The starting design is an 83-residue helical minibinder modelled against superoxide dismutase.

Target sequence: MTHQLPVLPYAYNALEPYIDAKTMEVHHSKHHQAYVDNLNKALAGTAFENTPLKEVLSSISTQHLAVRNNGGGHYNHSFFWNLLQPGGAKEPGAALAKAIDDSFGSLETFKKQFADAATGRFGSGWAWLVLTDNKKLEITSTANQDNPLMDIAALKGTPILALDVWEHAYYLHYQNRRADYITAFWNVVNWDVADKNFQQKGF

Starting design: MKKEERKRLDKFLEKANEFDDFLHIDEFAEEIERTAKELEEIAEGFSPKIRGYMLAMAEAFRKGDNLKLLAEQDKLEEYAKTL

Predicted complex (target, then binder):
């Protein structure tokens, strides 16, 4: 099975003014494409060449770093594009909203804690909202292209939200102002997608 | 490995992983070379075998060779576990 760059179901300018069209074009067509190409090269001729991506990630401890880095990169960016689909709900649906209230006290408190995790990720990485196996919502961050599906993850579970805090995700528009990028993120989250992820029917 | 040496190795690895931000295109050539030199400088304080892997990673970084960089990192981390 050859992994493919997903076609975006929206135009590169669809997330303006929060994520600029040039960033979307470079991030999708160059950065994500490179992860796909390198992943295919790293898997070629191995026993895992035809293994579905999520299954590769769940046993990432048995893989070389090229598979970990590029497989994680491919998954993380595919998840991220899907999460940002325009035209979705601006708030979580009832079930996710209740789970957020139960875990964090309020949506507002959740957003602050998530932003703190995204800001506090030293170096390159991702911030996540995760549904754990015991059905609790937790916030975490991961280095580089690691993610909560990996068997090596400190916090494992179903990703609900993700925010890419690699500089390539925001630097053309925001430069060193990561906090402004994080604030802008809340304007482009598709909460219908987050609801699907919470119900374990998403990406 | 000693605690201080591990911190220096982790700094090296973190900086090497900035690879993906550069895409190794002409407009980042100065940053790529500056980063490769920083990687080489960090490597100077390590034993010959560890330094060998680190310098191979710095060269792969300079050349934009993602798969070589990560292959050398695999070897480095595997060896570091024996220390």
């Amino acid at each position: 099975m050859t992994h493919q760059l997903p076609v975006l179901p929206y135009a590169y300018n669809a997330l303006e003014p929060y994520i600029d069209a040039k960033t979307m074009e470079v991030h999708h067509s160059k950065h994500h494409q490179a992860y796909v190409d390198n992943l295919n090269k790293a898997l070629a001729g191995t026993a895992f060449e035809n293994t579905p991506l999520k299954e590769v990630l769940s046993s990432i401890s048995t893989q070389h770093l090229a598979v970990r880095n590029n497989g994680g990169g491919h998954y993380n960016h595919s998840f991220f594009w899907n999460l940002l689909q325009p035209g979705g709900a601006k708030e979580p649906g009832a079930a996710l909203a209740k789970a957020i209230d139960d875990s964090f006290g309020s949506l507002e408190t959740f957003k602050k804690q998530f932003a703190d995790a995204a800001t506090g990720r030293f170096g390159s990485g991702w911030a996540w909202l995760v549904l754990t196996d015991n059905k609790k919502l937790e916030i975490t961050s991961t280095a580089n292209q690691d993610n909560p599906l990996m068997d090596i993850a400190a916090l494992k579970g179903t990703p609900i939200l993700a925010l890419d805090v690699w500089e390539h995700a925001y630097y053309l528009h925001y430069q060193n102002r990561r906090a402004d990028y994080i604030t802008a993120f809340w304007n482009v989250v598709n909460w219908d997608v987050a609801d699907k992820n919470f119900q374990q029917k998403g990406f | 490995m000693k605690k201080e040496e591990r911190k220096r190795l982790d700094k090296f690895l973190e900086k090497a992983n900035e690879f993906d931000d550069f895409l190794h295109i002409d407009e980042f050539a100065e940053e790529i070379e500056r980063t490769a030199k920083e990687l080489e400088e960090i490597a100077e304080g390590f034993s010959p075998k560890i330094r060998g892997y680190m310098l191979a990673m710095a060269e792969a970084f300079r050349k934009g060779d993602n798969l070589k960089l990560l292959a050398e990192q695999d070897k480095l981390e595997e060896y570091a576990k024996t220390l």

The binder sits on two patches. On its first helix, D20 hydrogen-bonds to target H31 and Y35, D21 hydrogen-bonds to target H168, and both lie against target W166. Binder E14 and N17 touch target F122 and N144, respectively. On the binder's fourth helix, N66 and L67 meet the target around N38, while L70, Q73 and D74 gather around target L65.

All structures and binding effects described here come from computation, not measurement. Each variant is built from and compared with the reference, the best design up to that point.

## Variant 1: Q73→L

Q73→L is expected to weaken binding greatly. The glutamine rests against target L65, and with leucine the binder has no reliable placement. Leucine seems a natural partner for a nonpolar neighbour, so this contact does not explain the loss.

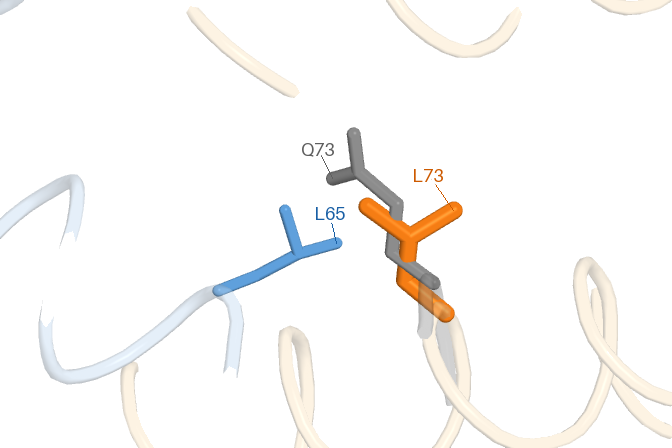
Q73→L beside target L65, with the old side chain in gray, the new one in orange and target residues in blue. The close-ups each come from a single predicted structure, whose polar contacts are dashed; some don't hold up in repeat predictions, and the text doesn't count them.

## Variant 2: D74→H

For the D74→H variant, we expect weaker binding than for the reference. The aspartate touches target H64 and L65 and hydrogen-bonds to the L65 backbone. The variant's position is uncertain, but a bulkier ring may be unable to reproduce that bond.

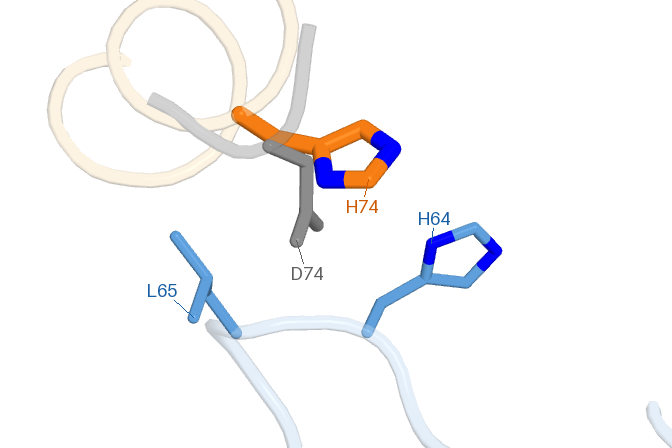
D74→H with target H64 and L65.

## Variant 3: D74→V

Here D74→V sharply lowers predicted binding. No dependable complex emerges. Valine's side chain cannot hydrogen-bond to the backbone of target L65, so both edits at this position suggest a need for a short, well-placed acceptor.

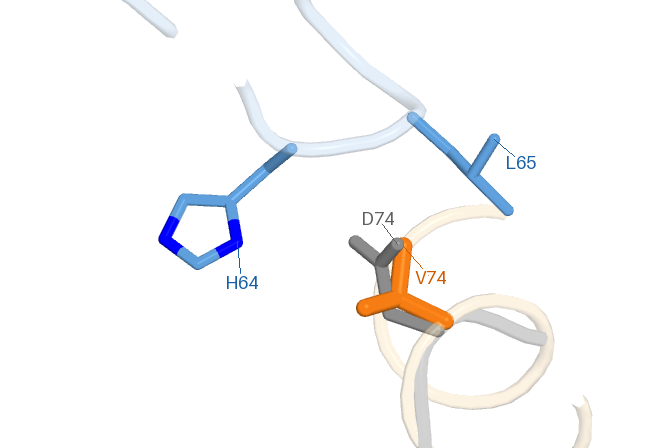
D74→V laid onto the reference pose, with target H64 and L65.

## Variant 4: N66→Y

Carrying N66→Y, the modelled complex appears much less stable than the reference. The asparagine lies against target N38 and hydrogen-bonds to target N70, whereas the tyrosine's contacts cannot be assigned. A large ring plausibly fits poorly among these small amides.

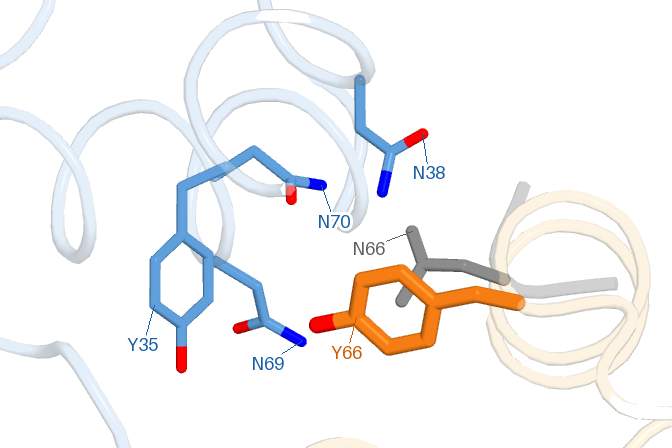
N66→Y with target Y35, N38, N69 and N70.

## Variant 5: L70→H and D74→P

Relative to the reference, L70→H with D74→P greatly weakens the predicted association. Binder L70 normally covers target L65, A66 and N69, and binder D74 bonds to the target backbone. The variant has no well-defined binding mode. Proline removes the carboxylate and may distort helix 4, but the two edits' effects cannot be separated.

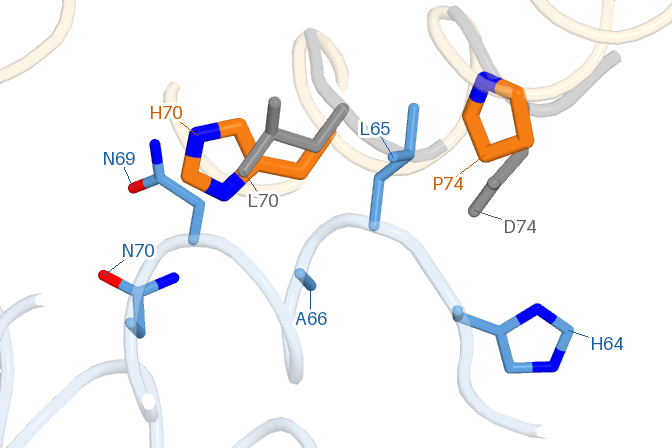
L70→H and D74→P laid onto the reference pose, with target H64, L65, A66, N69 and N70.

## Variant 6: Q73→K

For the Q73→K variant, the computed affinity declines. Lysine leans on target L65 just as glutamine does, and its charge finds no partner. The contacts offer no clear cause.

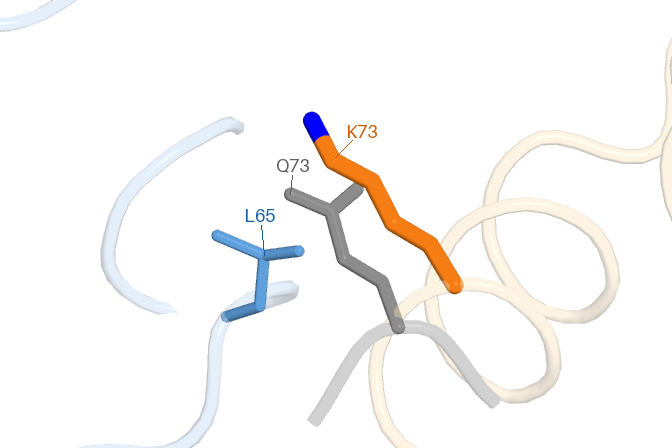
Q73→K beside target L65.

## Variant 7: L70→A

L70→A is expected to improve binding greatly. Alanine keeps contact with target L65 and A66 but no longer reaches N69. Elsewhere, the backbones of binder D20 and L23 gain hydrogen bonds to target H168 and H31, respectively. Binder I25 settles against target H168, and binder E14 leaves target F122.

The benefit may therefore come from a better seating of helix 1 and the following loop, more than from alanine's own contacts. This variant becomes the reference.

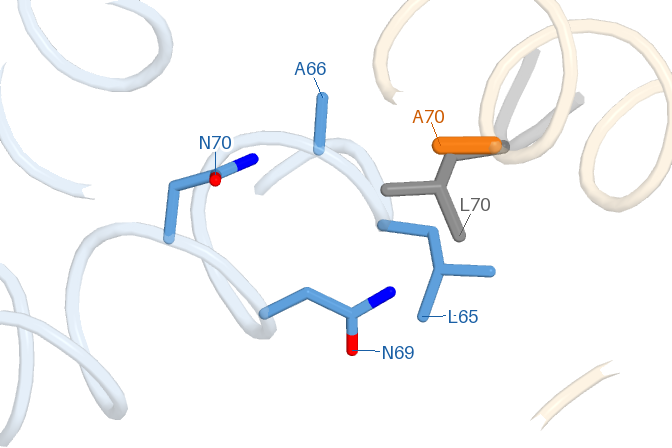
L70→A with target L65, A66, N69 and N70.

## Variant 8: D21→I

For the D21→I variant, we expect far weaker binding than for the reference. The reference aspartate lies against target W166 and E167 and hydrogen-bonds to target S124 and the backbone of E167 and H168. Isoleucine's side chain can make no such bonds, and the binder cannot be placed with confidence. These bonds apparently outweigh repulsion from the nearby E167 carboxylate.

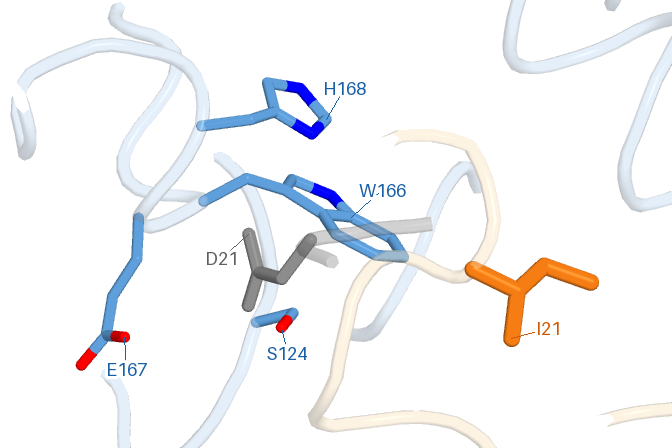
D21→I laid onto the reference pose, with target S124, W166, E167 and H168.

## Variant 9: D20→K and D21→S

Here D20→K with D21→S lowers predicted binding steeply. The edits replace both aspartates that tie helix 1 to the target around Y35, S124 and W166, and no convincing arrangement results. Disrupted hydrogen bonding is a likely cause, though neither edit is isolated.

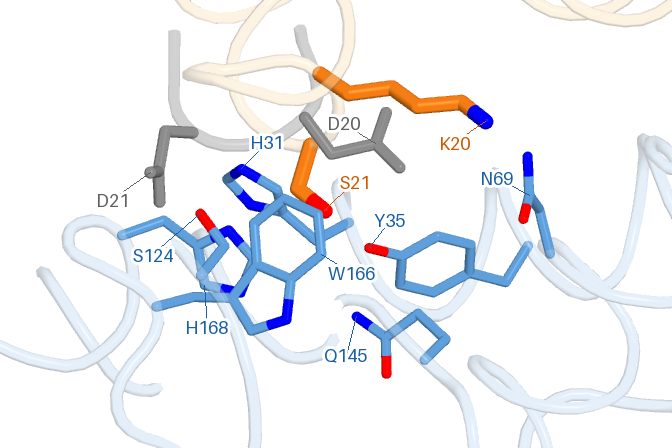
D20→K and D21→S laid onto the reference pose, with target residues including H31, Y35, S124, W166 and H168.

## Variant 10: L67→R

Carrying L67→R, the modelled complex appears far less stable than the reference. Leucine lies against target N38 and K41, while the arginine variant's geometry is unresolved. A positive charge beside target K41 may replace useful packing with repulsion.

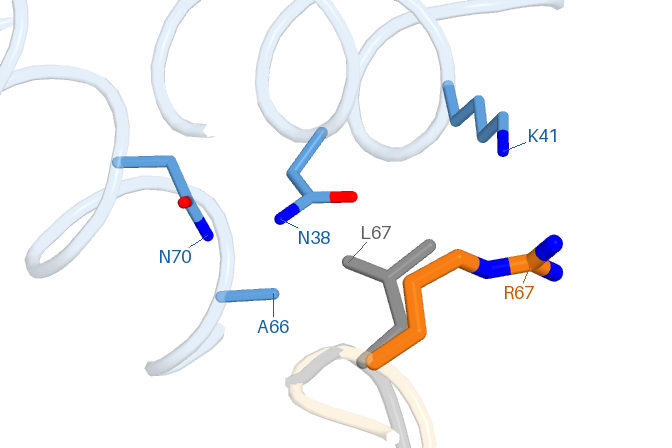
L67→R laid onto the reference pose, with target N38, K41, A66 and N70.

## Variant 11: D21→L

Relative to the reference, D21→L severely weakens the predicted association. Leucine makes no lasting target contact in place of the aspartate's hydrogen bonds, and the binder shifts. Binder D20 now bonds to target H31 and H168 through its side chain instead of its backbone, and trades packing against Y35 for H168. As with isoleucine, the result suggests that polar bonds from position 21 hold the binder in place.

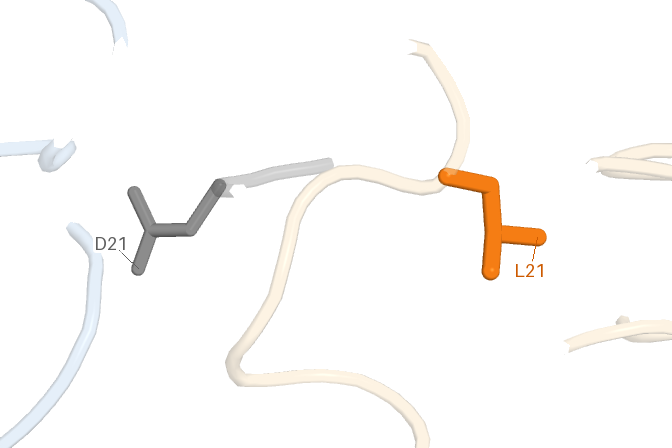
D21→L with the reference binder laid onto the new pose, where no target residue is close enough to draw.

## Variant 12: D20→Y and H24→M

For the variant with D20→Y and H24→M, the computed affinity declines sharply. Tyrosine still touches target Y35 and W166 and keeps the backbone bond to H31, but the hydrogen bonds to Y35 and H168 disappear. In the binder loop, methionine gives up histidine's contacts with target K30 and H31.

Binder D21 also loses target S124 and W166, and binder L23 loses its bond to target H31, although binder N17 gains contact with W166. Either edit could drive this erosion.

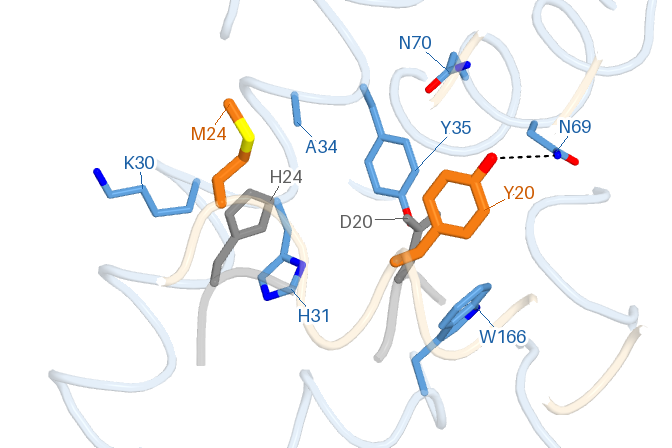
D20→Y and H24→M with target residues including K30, H31, Y35 and W166.

## Variant 13: A70→I

A70→I is expected to weaken binding greatly. Alanine sits against target L65 and A66, whereas isoleucine yields no trustworthy fit. Since the equally large leucine fits here in the starting design, branching close to the helix backbone is a likelier problem than size.

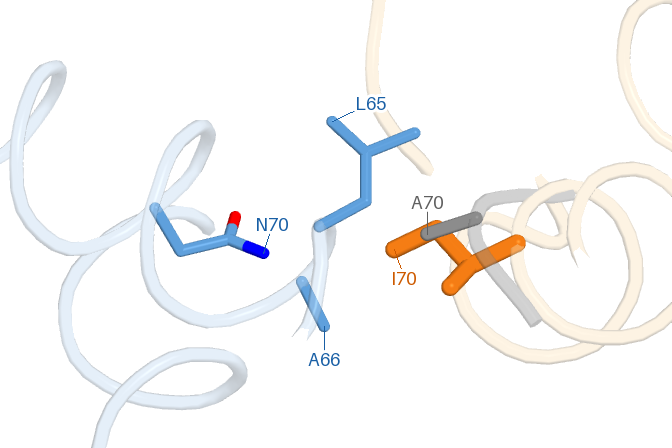
A70→I with target L65, A66 and N70.

## Variant 14: E18→K

For the E18→K variant, we expect stronger binding than for the reference. The glutamate on helix 1 has no persistent target contact, but lysine forms a salt bridge with target E167. This pairing may also offset the repulsion between E167 and binder D21. Although binder E27 loses its salt bridge to target K22, the variant becomes the reference, carrying K18 and A70.

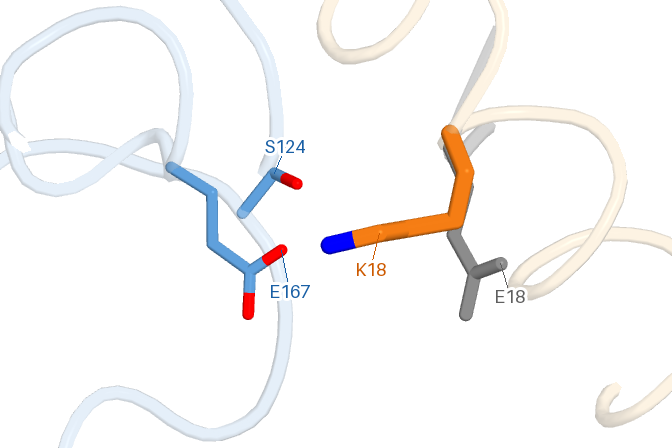
E18→K with target S124 and E167.

## Variant 15: D20→P

Here D20→P drastically lowers predicted binding. The aspartate bonds to target Y35 through its side chain and to target H31 and H168 through its backbone. With proline, the binding mode is uncertain. Its ring lacks the carboxylate and may bend the helix away from those histidines.

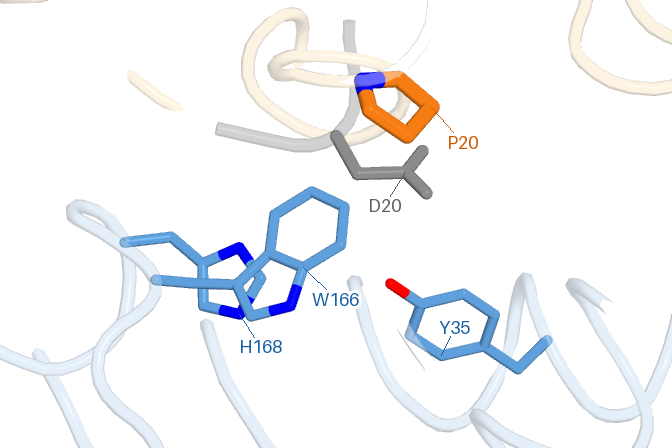
D20→P with target Y35, W166 and H168.

## Variant 16: I25→Q

Carrying I25→Q, the modelled complex appears less stable than the reference. The loop isoleucine nestles against target H31 and H168, whereas glutamine only grazes target V26, H31 and L172. The backbone bonds from binder D20 to target H168 and from binder L23 to target H31 disappear, as does binder E27's contact with target L172. Nonpolar packing here probably steadies the neighbouring residues.

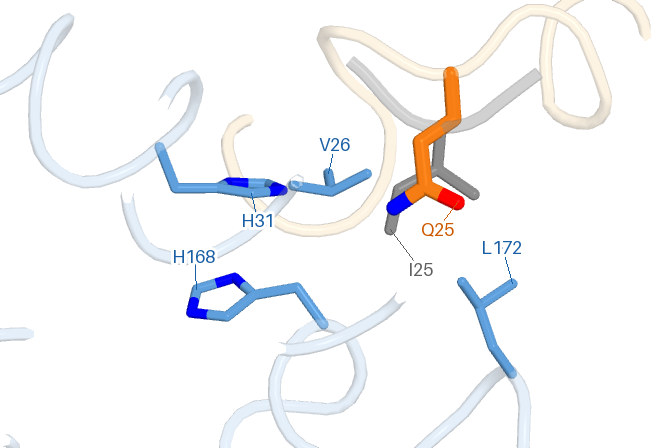
I25→Q with target V26, H31, H168 and L172.

## Variant 17: F19→L and A70→L

Relative to the reference, F19→L with A70→L strengthens the predicted association. Binder position 19, on helix 1, has no stable target contact before or after. Leucine at 70 regains target N69 while keeping L65 and A66. Binder N66 gains a hydrogen bond to target N69 and loses its packing against N38.

The return to leucine reverses an earlier favorable edit, so the preference at 70 may depend on the surrounding sequence, or F19→L may help indirectly. Neither edit can be credited alone, and both are carried forward.

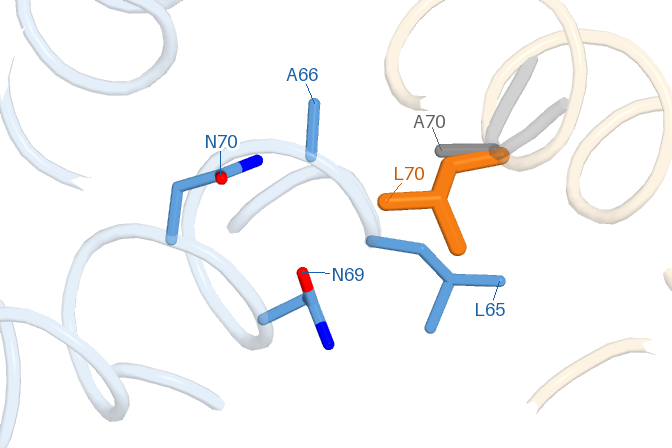
A70→L with target L65, A66, N69 and N70.

## Variant 18: N66→F

For the N66→F variant, the computed affinity declines steeply. Asparagine hydrogen-bonds to target N38, N69 and N70, while phenylalanine merely rests on N69. Binder N17 loses target N144, though binder D21 gains a bond to target H168. Together with the tyrosine result, this suggests that the target's asparagine cluster prefers a compact polar partner.

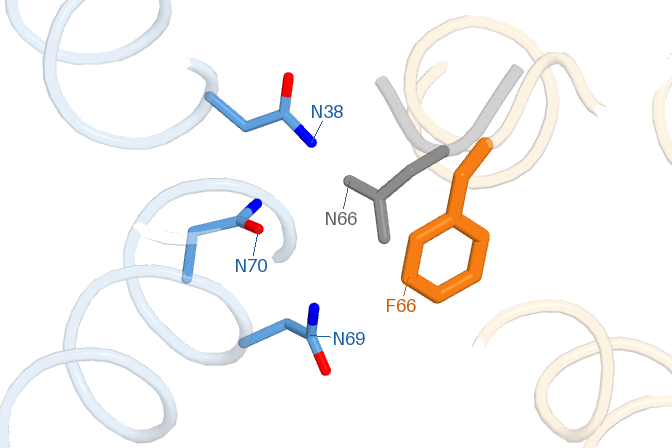
N66→F with target N38, N69 and N70.

## The final design and the target's preferences

The best design is variant 17, which differs from the start by E18→K and F19→L, with position 70 back at leucine. It is predicted to bind much more strongly than the starting design, and its interface is modelled with confidence.

Final design: MKKEERKRLDKFLEKANKLDDFLHIDEFAEEIERTAKELEEIAEGFSPKIRGYMLAMAEAFRKGDNLKLLAEQDKLEEYAKTL

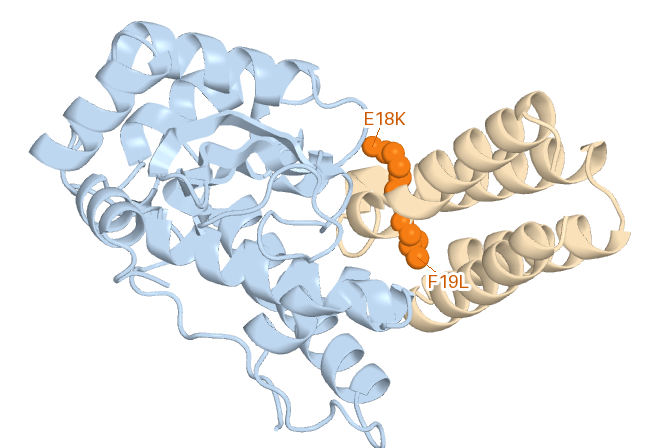
The final complex, with the target in pale blue, the binder in pale orange and the side chains changed by E18→K and F19→L as orange spheres.

On binder helix 1, the predictions favor aspartates at 20 and 21, hydrogen-bonded to the target around H31, Y35, S124 and H168, with lysine at 18 to pair with target E167. In the following loop, they favor nonpolar I25 against the target histidines. Binder H24, E27 and F28 extend this surface but are never edited alone.

On binder helix 4, the predictions favor a small amide at 66 for the target's asparagines, leucine at 67, glutamine at 73 and aspartate at 74 for the backbone of target L65. Position 70 accepts alanine or leucine, the latter alongside K18 and L19 in the best design. The predictions argue against nonpolar replacements at 21, 73 and 74, histidine at 74, aromatic rings at 66, positive charge at 67 or 73, proline at 20, glutamine at 25 and isoleucine at 70.